# Side-chain swaps in a minibinder against CRISPR Cas6/Cse3/CasE

The target is the type I-E CRISPR-associated protein Cas6/Cse3/CasE, which processes CRISPR RNA. The binding site spans several β-strands and adjoining loops, including the stretch near the target's C-terminus. The binder is a helical protein of 92 residues. All structures and outcomes here reflect a computer model's reading of the interface, and none comes from an experiment.

Target sequence: MTMIASVLHLDRKAVKELRITDPYSLHRVVYSLYDDVRSDKEKQGSTASGILFADQGGDVLNRKVLLLADRPPANCLEGGYGEVQSKAVPDDFLDYERYRFQVVVNPTRRDSATRKLLPVKGRDAIKAWFCERAEKSWGFQVSPDHLQVDQVNIQRFKDKAKNPVTIAQASLQGELQVIDPEQFKTSFRLGIGRARAFGCGLLQIVPITDTLYS

Starting binder: MSEKEKILKLLKKVIDYVFFGFGGEFAIDQLIDQVLSILRKSKLSDEELEELFEELKKYIEKEGKKNKEYAEEAIKRLKEAFEKVMEERKKK

Here is the predicted structure of the unmutated complex.
């Protein structure tokens, strides 16, 4: 499966005209870039490869949204807004053993007694949760000493049906060591954790060169 | 392959990740950290360092063609990193 990495550039006029005000409106804008290739509407396709994105924010003049999917996006948004640049993910992108990474996650834990999905609260608890989940489920290992929680936010918004949605988000940076290459590749392509439809789970990576230089 | 050529090849790969659609301060930070780490370990002459910088600058300009402001920031920080290493060598 070939993945396509893209960046969407939005100026202030585009943000205003497209009414990008919350995670739902951003979700709609991002997913609209891919609607032209979904004329058949394969439900298993959207589950299998998904669309991942990461809102980078930006200055007053230019907002960036990083995108990752199994197919190329449109070159711009409805009305000619935005500019999109794309590249195919190279075959060796995920072949290194160690990476620096950045990711926004939705840290949750299912309560065993009630089966309710509850947020993980507190920076130390979020770090412990991430390290445990990475080794258990995502094919990589992270030392807590090399894991930093940059920001923790609560997003409250309404979905299309006007139902209230609350998403806890944590922005993390660290170093990862790949321990299961196939599980790692799967996790990268599918995204890390929950709330991927709302801008969580896109793993940004850069290889660590001290392993390569020697 | 010379030491300069090995470093150039490696750092071009890092630059690919910087401009691979994951552009942001995180990616530039990682490039600069790795440049400093590698150059401090290297035995390159001052002339080879200048040549390496010019090759990397040219590559960043090529890869950042559609994002010139970001490319210019990366180049500025790269220049500062090279200057820092060269100053460190003068203290010998």
């Amino acid at each position: 499966m070939t993945m396509i990495a893209s960046v969407l550039h939005l100026d202030r006029k585009a943000v205003k005209e497209l009414r990008i005000t919350d995670p739902y409106s951003l979700h709609r804008v991002v997913y609209s870039l891919y609607d032209d290739v979904r004329s058949d509407k394969e439900k298993q396709g959207s589950t299998a490869s998904g669309i991942l994105f990461a809102d980078q924010g930006g200055d007053v003049l230019n907002r960036k949204v990083l995108l990752l999917a199994d197919r190329p996006p449109a070159n711009c948004l409805e009305g000619g807004y935005g500019e999109v640049q794309s590249k195919a993910v190279p075959d060796d992108f995920l072949d290194y053993e160690r990476y620096r990474f950045q990711v926004v996650v939705n840290p949750t834990r299912r309560d065993s007694a009630t089966r309710k999905l509850l947020p993980v609260k507190g920076r130390d608890a979020i770090k412990a949760w991430f390290c445990e989940r990475a080794e258990k489920s995502w094919g990589f290992q992270v030392s807590p000493d090399h894991l930093q929680v940059d920001q923790v936010n609560i997003q409250r918004f309404k979905d299309k049906a006007k139902n209230p949605v609350t998403i806890a988000q944590a922005s993390l940076q660290g170093e990862l060591q790949v321990i299961d290459p196939e599980q790692f590749k799967t996790s990268f392509r599918l995204g890390i954790g929950r709330a991927r439809a709302f801008g969580c789970g896109l793993l940004q990576i850069v290889p660590i060169t001290d392993t390569l230089y020697s | 392959m010379s030491e300069k050529e090995k470093i150039l090849k490696l750092l071009k790969k890092v630059i690919d990740y910087v401009f691979f659609g994951f552009g942001g301060e995180f990616a530039i930070d990682q490039l600069i950290d790795q440049v400093l780490s590698i150059l401090r370990k290297s035995k390159l002459s001052d002339e080879e360092l200048e040549e390496l910088f010019e090759e990397l600058k040219k590559y960043i300009e090529k890869e950042g063609k559609k994002n010139k402001e970001y490319a210019e920031e990366a180049i500025k920080r790269l220049k500062e990193a090279f200057e820092k290493v060269m100053e460190e060598r003068k203290k010998k």

Every swap is in the binder. Each variant is built on, and compared with, the best design so far, called the working design.

## E63Y

With E63Y, the binder is predicted to bind worse. Glu63, in helix 3, forms a salt bridge with the target's Lys87, whereas the uncharged tyrosine only grazes that lysine. Binder residues Tyr17 and Phe20 also lose a backbone hydrogen bond and a packing contact, respectively, with target Phe93. The missing charge pair is a plausible cause, and the starting design stays.

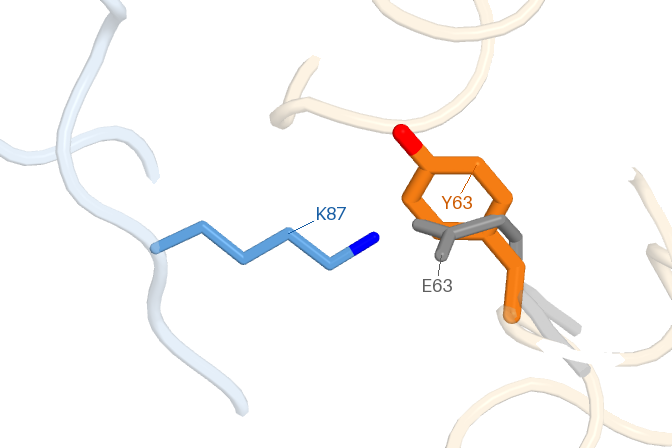
E63Y beside target Lys87, with the old side chain in gray, the new one in orange and the target in blue. The close-ups each come from a single predicted structure, whose polar contacts are dashed; some don't hold up in repeat predictions, and the text doesn't count them.

## Q34N

Q34N is expected to give a stronger binder. In helix 2, Gln34 hydrogen-bonds to the target backbone at Pro207 and Thr209 and to the Thr209 side chain, and rests against Ile208. Asparagine, one carbon shorter, keeps the backbone bonds and packs against Thr209.

The pose shifts: binder Asp29 gains a salt bridge with target Arg100, while the start of helix 1 loses contacts with target Tyr213. The shorter amide may hold the same backbone from a position that suits helix 2 better. This variant becomes the working design.

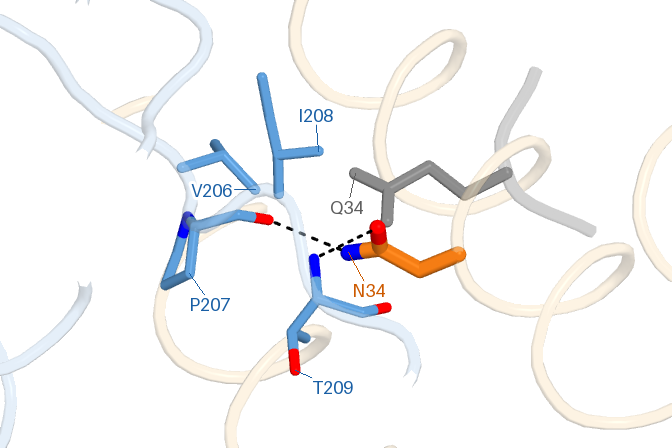
Q34N with target Val206, Pro207, Ile208 and Thr209.

## K6R, D16Y and Q30D

Together, K6R, D16Y and Q30D are predicted to bind far worse. Beforehand, in helix 1, Lys6 brushes target Tyr213 and Asp16 pairs with target Lys87, while Gln30 in helix 2 lies against target Arg100, Val206 and Ile208. Tyrosine cannot form the salt bridge, and aspartate offers less surface for packing. The variant has no reliable pose, however, so neither explanation can be checked, and the swaps are dropped.

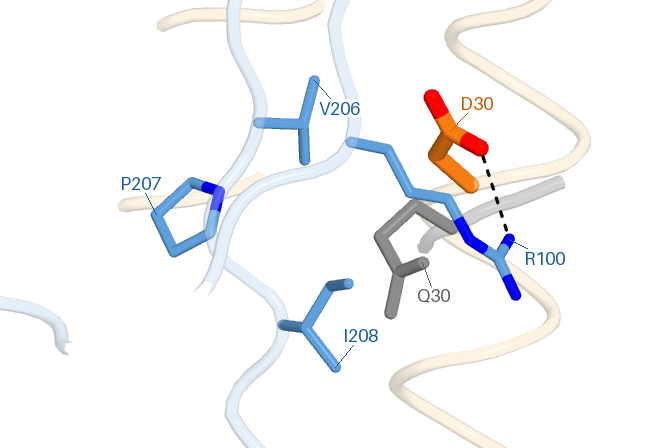
Q30D with target Arg100, Val206, Pro207 and Ile208.

## A27L, Q30R and K66D

The variant carrying A27L, Q30R and K66D is expected to be a weaker binder. Leu27 in helix 2 makes only glancing contact, as alanine did. Arg30 loses target Ile208 and brings a positive charge close to target Arg100. In the loop after helix 3, Asp66 gives up lysine's salt bridge with target Glu83, and its backbone hydrogen-bonds to target Gln85. The pose also moves. Repulsion between the arginines is a reasonable suspect, though it is not tested alone, and the working design stands.

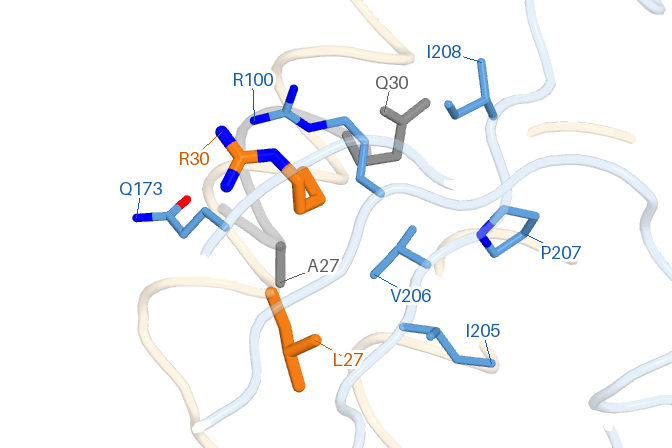
Q30R and A27L near target Arg100, Gln173 and Ile205 to Ile208.

## F20A and N34E

Combining F20A with N34E makes predicted binding much worse. Phe20, in helix 1, covers target Ala5, Gln85, Ser86 and Lys87, but the small alanine touches only Pro90. Glu34 still hydrogen-bonds to the target's C-terminal loop, yet loses the Pro207 backbone and sits near the like-charged target Asp210. Either the lost ring or the charge conflict could be responsible. Neither swap is kept.

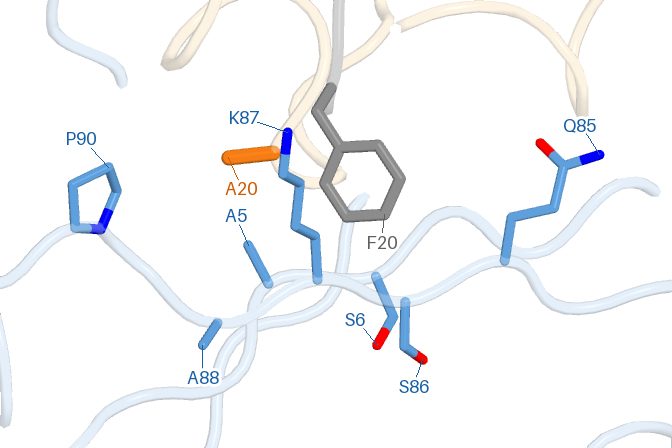
F20A with target Ala5, Ser6, Gln85 to Ala88, and Pro90.

## F26W

F26W leaves predicted binding about the same. Phe26, in helix 2, lies across target Arg100, Phe101, Gln102, Gln204 and Val206. Tryptophan keeps these contacts, reaches Ile205 and hydrogen-bonds to Gln102. This strand surface evidently has room for a larger ring, but the added contacts bring no clear advantage, and the working design retains phenylalanine.

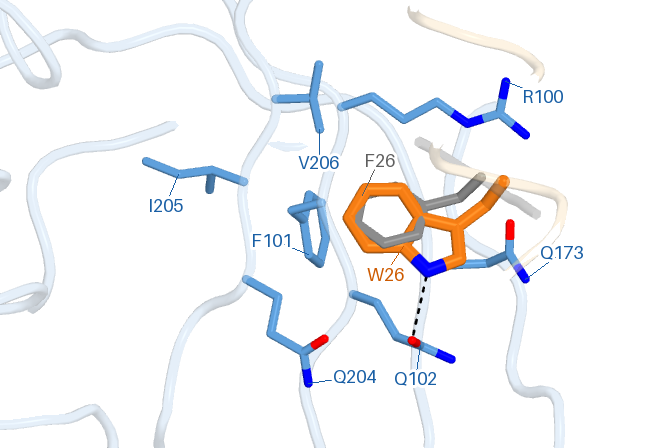
F26W over target Arg100 to Gln102, Gln173, and Gln204 to Val206.

## F22P

After F22P, the design is expected to be a far weaker binder. Phe22, in the loop between helices 1 and 2, packs against target Leu66 and Gln204, and proline keeps only Gln204. Binder Tyr17 also loses target Pro90 and Pro207, and binder Asp29 loses its salt bridge with target Arg100. Proline removes a large hydrophobic ring and restricts the backbone, which may fit poorly with the loop as it stands. The swap is set aside.

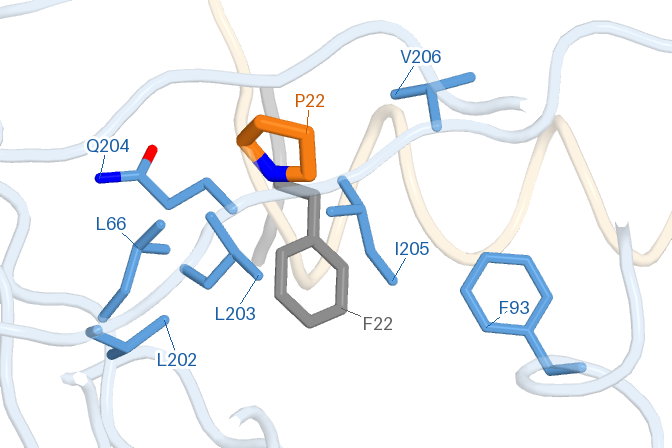
F22P with target Leu66, Phe93 and Leu202 to Val206.

## F26L and N34E

The pair F26L and N34E is predicted to bind much worse. No dependable pose emerges, so the new contacts are unknown. Leucine lacks the flat face that Phe26 lays on the target's strands, and glutamate lacks the hydrogen-bond donor that Asn34 offers the target's backbone. Both variants containing Glu34 fare very poorly, but each has a second swap that could account for this. The working design is unchanged.

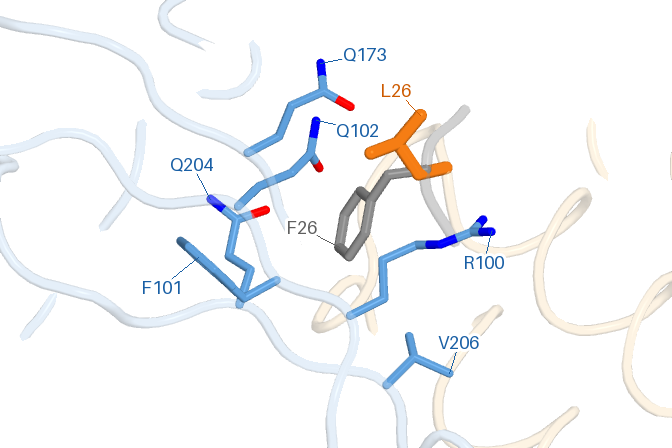
F26L with target Arg100 to Gln102, Gln173, Gln204 and Val206.

## K66D and M86L

With K66D and M86L, the design is predicted to bind better. Asp66 gives up the salt bridge with target Glu83 and only skims target Gln85. Position 86, in helix 4, has no lasting target contact as either methionine or leucine, so the local contacts do not explain the gain.

Elsewhere, binder Tyr17 recovers its hydrogen bond to the target's Phe93 backbone and packs against Ile205 and Val206, which suggests an indirect effect on how the binder sits. K66D also appeared in an earlier variant predicted to bind worse, and it cannot be credited alone. Both swaps enter the working design.

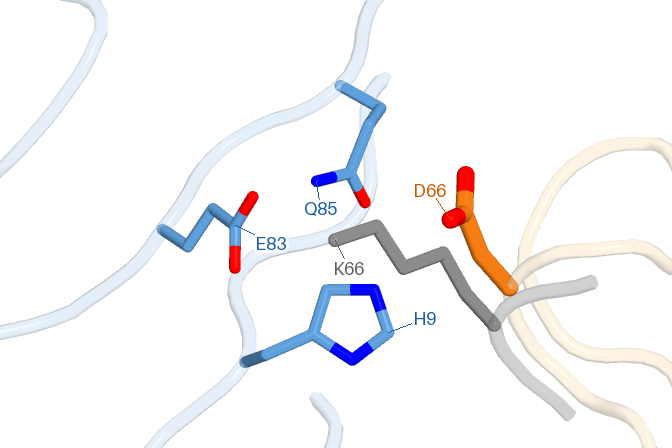
K66D near target His9, Glu83 and Gln85.

## G21Q, F22P and F26W

Made together, G21Q, F22P and F26W are expected to produce a stronger binder. Gly21, in the loop after helix 1, scarcely meets the target, whereas Gln21 packs on target Gln204 and hydrogen-bonds to the backbone of Ile205. Pro22 gives up phenylalanine's contacts with target Lys64 and Leu66, keeps Val7, and forms a backbone hydrogen bond with Gln56. Trp26 extends the ring's reach to target Gln173 and Ile205.

On the previous working design, F22P alone was strongly unfavorable and F26W alone was neutral. One reading is that Gln21 gives the loop a new anchor, which lets proline fit. G21Q is not isolated, though, and the background has changed, so the credit belongs to the set. All three are carried forward.

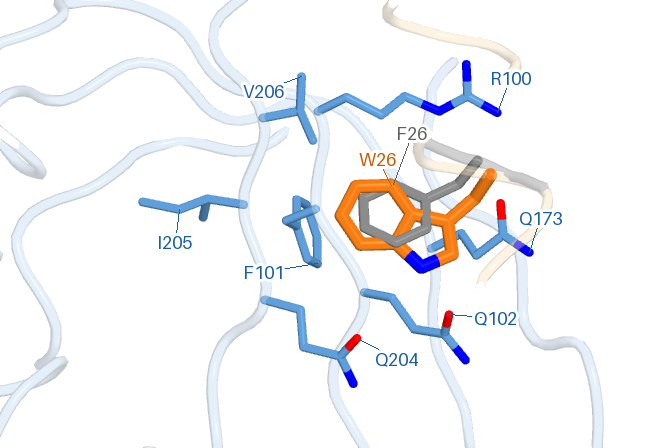
F26W against target Arg100 to Gln102, Gln173, and Gln204 to Val206.

## F19M

F19M is predicted to bind far worse. Both residues at this helix 1 position make only marginal contact with target Lys87, so direct contacts do not account for the result. Further away, binder Ile7 loses target Leu212, binder Gln30 loses target Ile208, and binder Asn34 loses its bond to the target's Pro207 backbone. The ring may support the binder's own packing in a way that flexible methionine cannot. Phe19 stays.

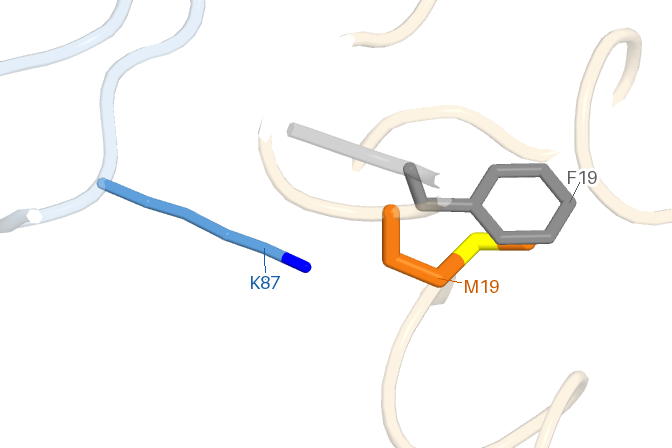
F19M beside target Lys87.

## Y17H and Q21K

A much weaker binder is expected from Y17H with Q21K. His17, in helix 1, preserves the hydrogen bond to the target's Phe93 backbone and most of tyrosine's packing, but loses Tyr99. Lys21 touches target Leu66 and Gln204 without bonding to the Ile205 backbone. Binder Pro22 also loses its bond to target Gln56. The loop appears less well anchored, although the smaller ring at 17 may share the blame. The pair is discarded.

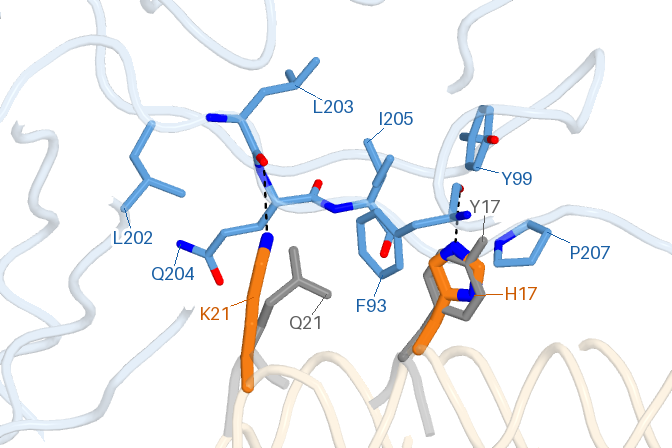
Y17H and Q21K with target Phe93, Tyr99, Leu202 to Ile205, and Pro207.

## K13E

Predicted binding is essentially unchanged by K13E. Lys13, in helix 1, forms a salt bridge with target Asp92, while glutamate hydrogen-bonds to target Tyr96. One polar contact seems to substitute for the other, so this salt bridge looks dispensable despite the reversal of charge. The working design keeps lysine.

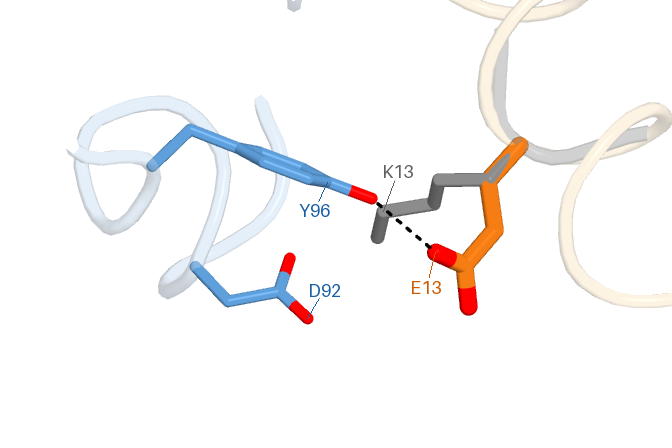
K13E with target Asp92 and Tyr96.

## E3V and I7E

E3V plus I7E is expected to be a far weaker binder. Near the start of helix 1, Glu3 grazes target Leu212 and Ile7 packs against it. Neither replacement holds a steady target contact, and binder Leu10 moves from target Thr209 to Leu212 and Tyr213. A charged glutamate is a poor partner for leucine and might also disturb the binder's helix packing, but its effect is not separated from that of Val3. Both are left out.

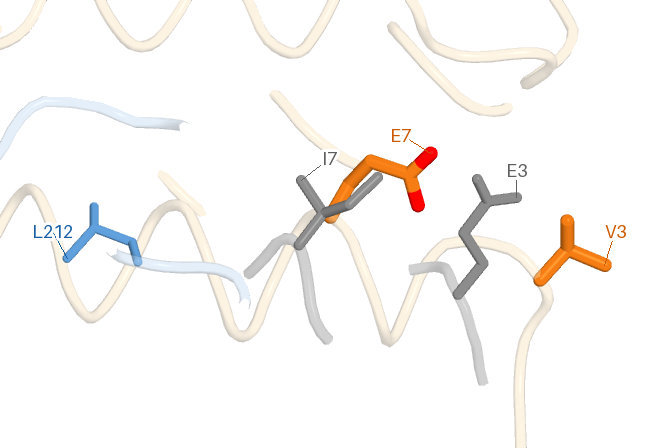
I7E and E3V near target Leu212.

## Q30F and E63D

When Q30F is joined with E63D, the design is predicted to bind much worse. Phe30 keeps target Arg100 and Val206 but loses Ile208, and the shorter Asp63 no longer pairs with target Lys87. Both losses echo earlier variants, and either may contribute. At position 63, having the right charge appears insufficient without glutamate's reach. The working design stays as it is.

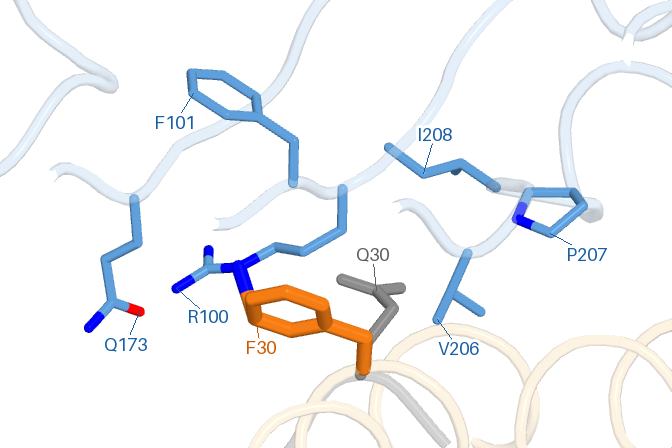
Q30F with target Arg100, Phe101, Gln173 and Val206 to Ile208.

## E3K and Q21K

For E3K with Q21K, predicted binding is far worse. The model settles on no trustworthy pose. Glu3 had only a faint contact with target Leu212, while Gln21 packed on target Gln204 and bonded to the Ile205 backbone. That makes Lys21 the likelier cause, without proving it. Neither swap is adopted.

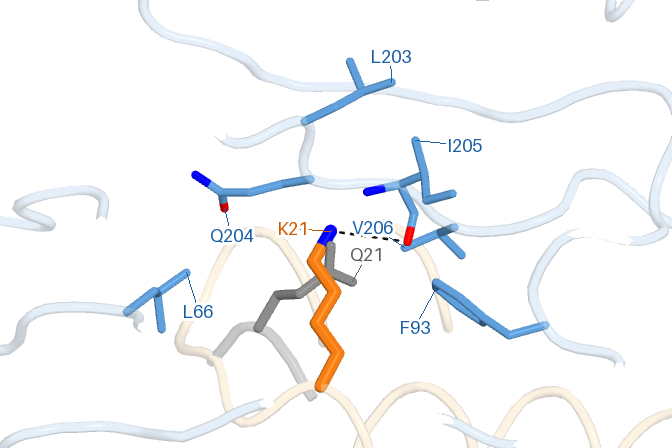
Q21K with target Leu66, Phe93 and Leu203 to Val206.

## N67L

N67L is expected to make a weaker binder. Asn67, in the loop after helix 3, hydrogen-bonds to target Lys64. Leucine's side chain cannot do so and rests on target Gln85 instead. Binder Pro22 loses its bond to target Gln56, and binder Phe20 loses target Val89. The new packing apparently fails to replace the polar link, so asparagine remains.

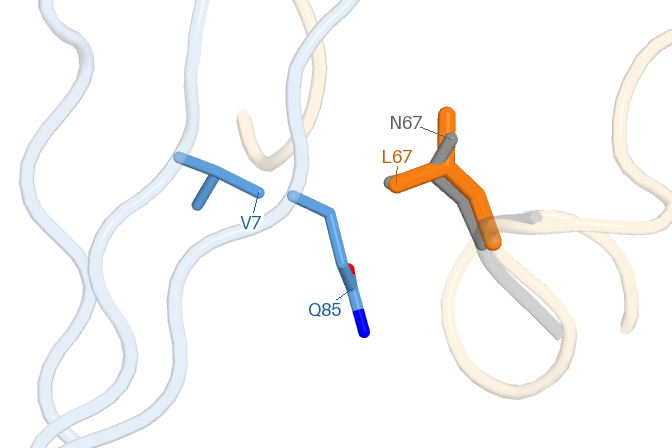
N67L with target Val7 and Gln85, with the old binder laid onto the new pose.

## Y17R, Q21L and E69T

The combination of Y17R, Q21L and E69T is predicted to bind far worse. Arg17 hydrogen-bonds to target Tyr96 and Thr209 but leaves Phe93, Tyr99, Ile205 and Val206. Leu21 turns to target Val89 and Phe93, with no bond to the Ile205 backbone. Thr69, in helix 4, gains contacts with target His9 and Gln85 where glutamate had no steady ones. The pose shifts, and the new contacts seem not to compensate for those lost at 17 and 21. These swaps are not retained.

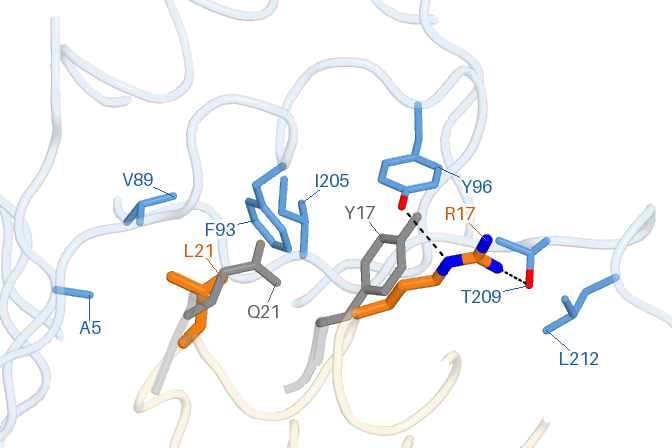
Y17R and Q21L with target Ala5, Val89, Phe93, Tyr96, Ile205, Thr209 and Leu212, with the old binder laid onto the new pose.

## The final design

The best design overall carries G21Q, F22P, F26W, Q34N, K66D and M86L. It is predicted to bind far better than the starting design, and its interface is modelled with confidence.

Final binder: MSEKEKILKLLKKVIDYVFFQPGGEWAIDQLIDNVLSILRKSKLSDEELEELFEELKKYIEKEGKDNKEYAEEAIKRLKEAFEKVLEERKKK

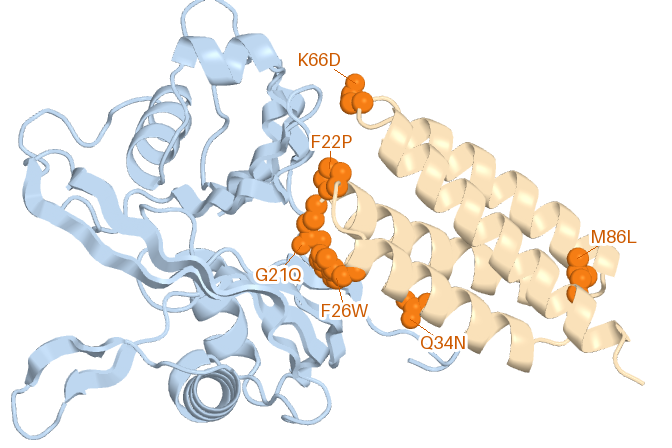
The final complex, with the target in pale blue, the binder in pale orange and the side chains that differ from the start as orange spheres.

## What this target wants from a binder

The predictions favor aromatic side chains at the center of the interface. Binder Tyr17 sits among target Phe93, Tyr96, Tyr99 and Ile205 to Pro207, and binder Phe20 lies on target Lys87, Val89, Pro90 and Phe93. Either phenylalanine or tryptophan at position 26 covers the strands around target Arg100 and Gln204. Phe19 is worth keeping despite its minimal contact, and hydrophobic Ile7 suits target Leu212.

They also favor neutral amides along the target's stretch from Gln204 to Thr209. Binder Gln21 and Asn34 hydrogen-bond to its backbone, and binder Gln30 packs beside them. The clearest evidence is for Asn34, since positions 21 and 30 change only alongside other swaps. Proline at 22 is favored only in the design that also has Gln21 and Trp26.

At the edges, the modelled interface pairs binder Glu63 with target Lys87, binder Asn67 with target Lys64, and binder Asp29 and Asp33 with target Arg100. Position 13 accepts either lysine or glutamate.

The predictions argue against smaller or nonaromatic residues at 17, 20 and 26, positive charge at 21 or next to target Arg100, and negative charge next to target Asp210 or Leu212, though these cautions all come from combined swaps. Contacts with target Tyr213 appear in many variants predicted to bind worse, and are not worth gaining at the expense of the central rings and backbone hydrogen bonds.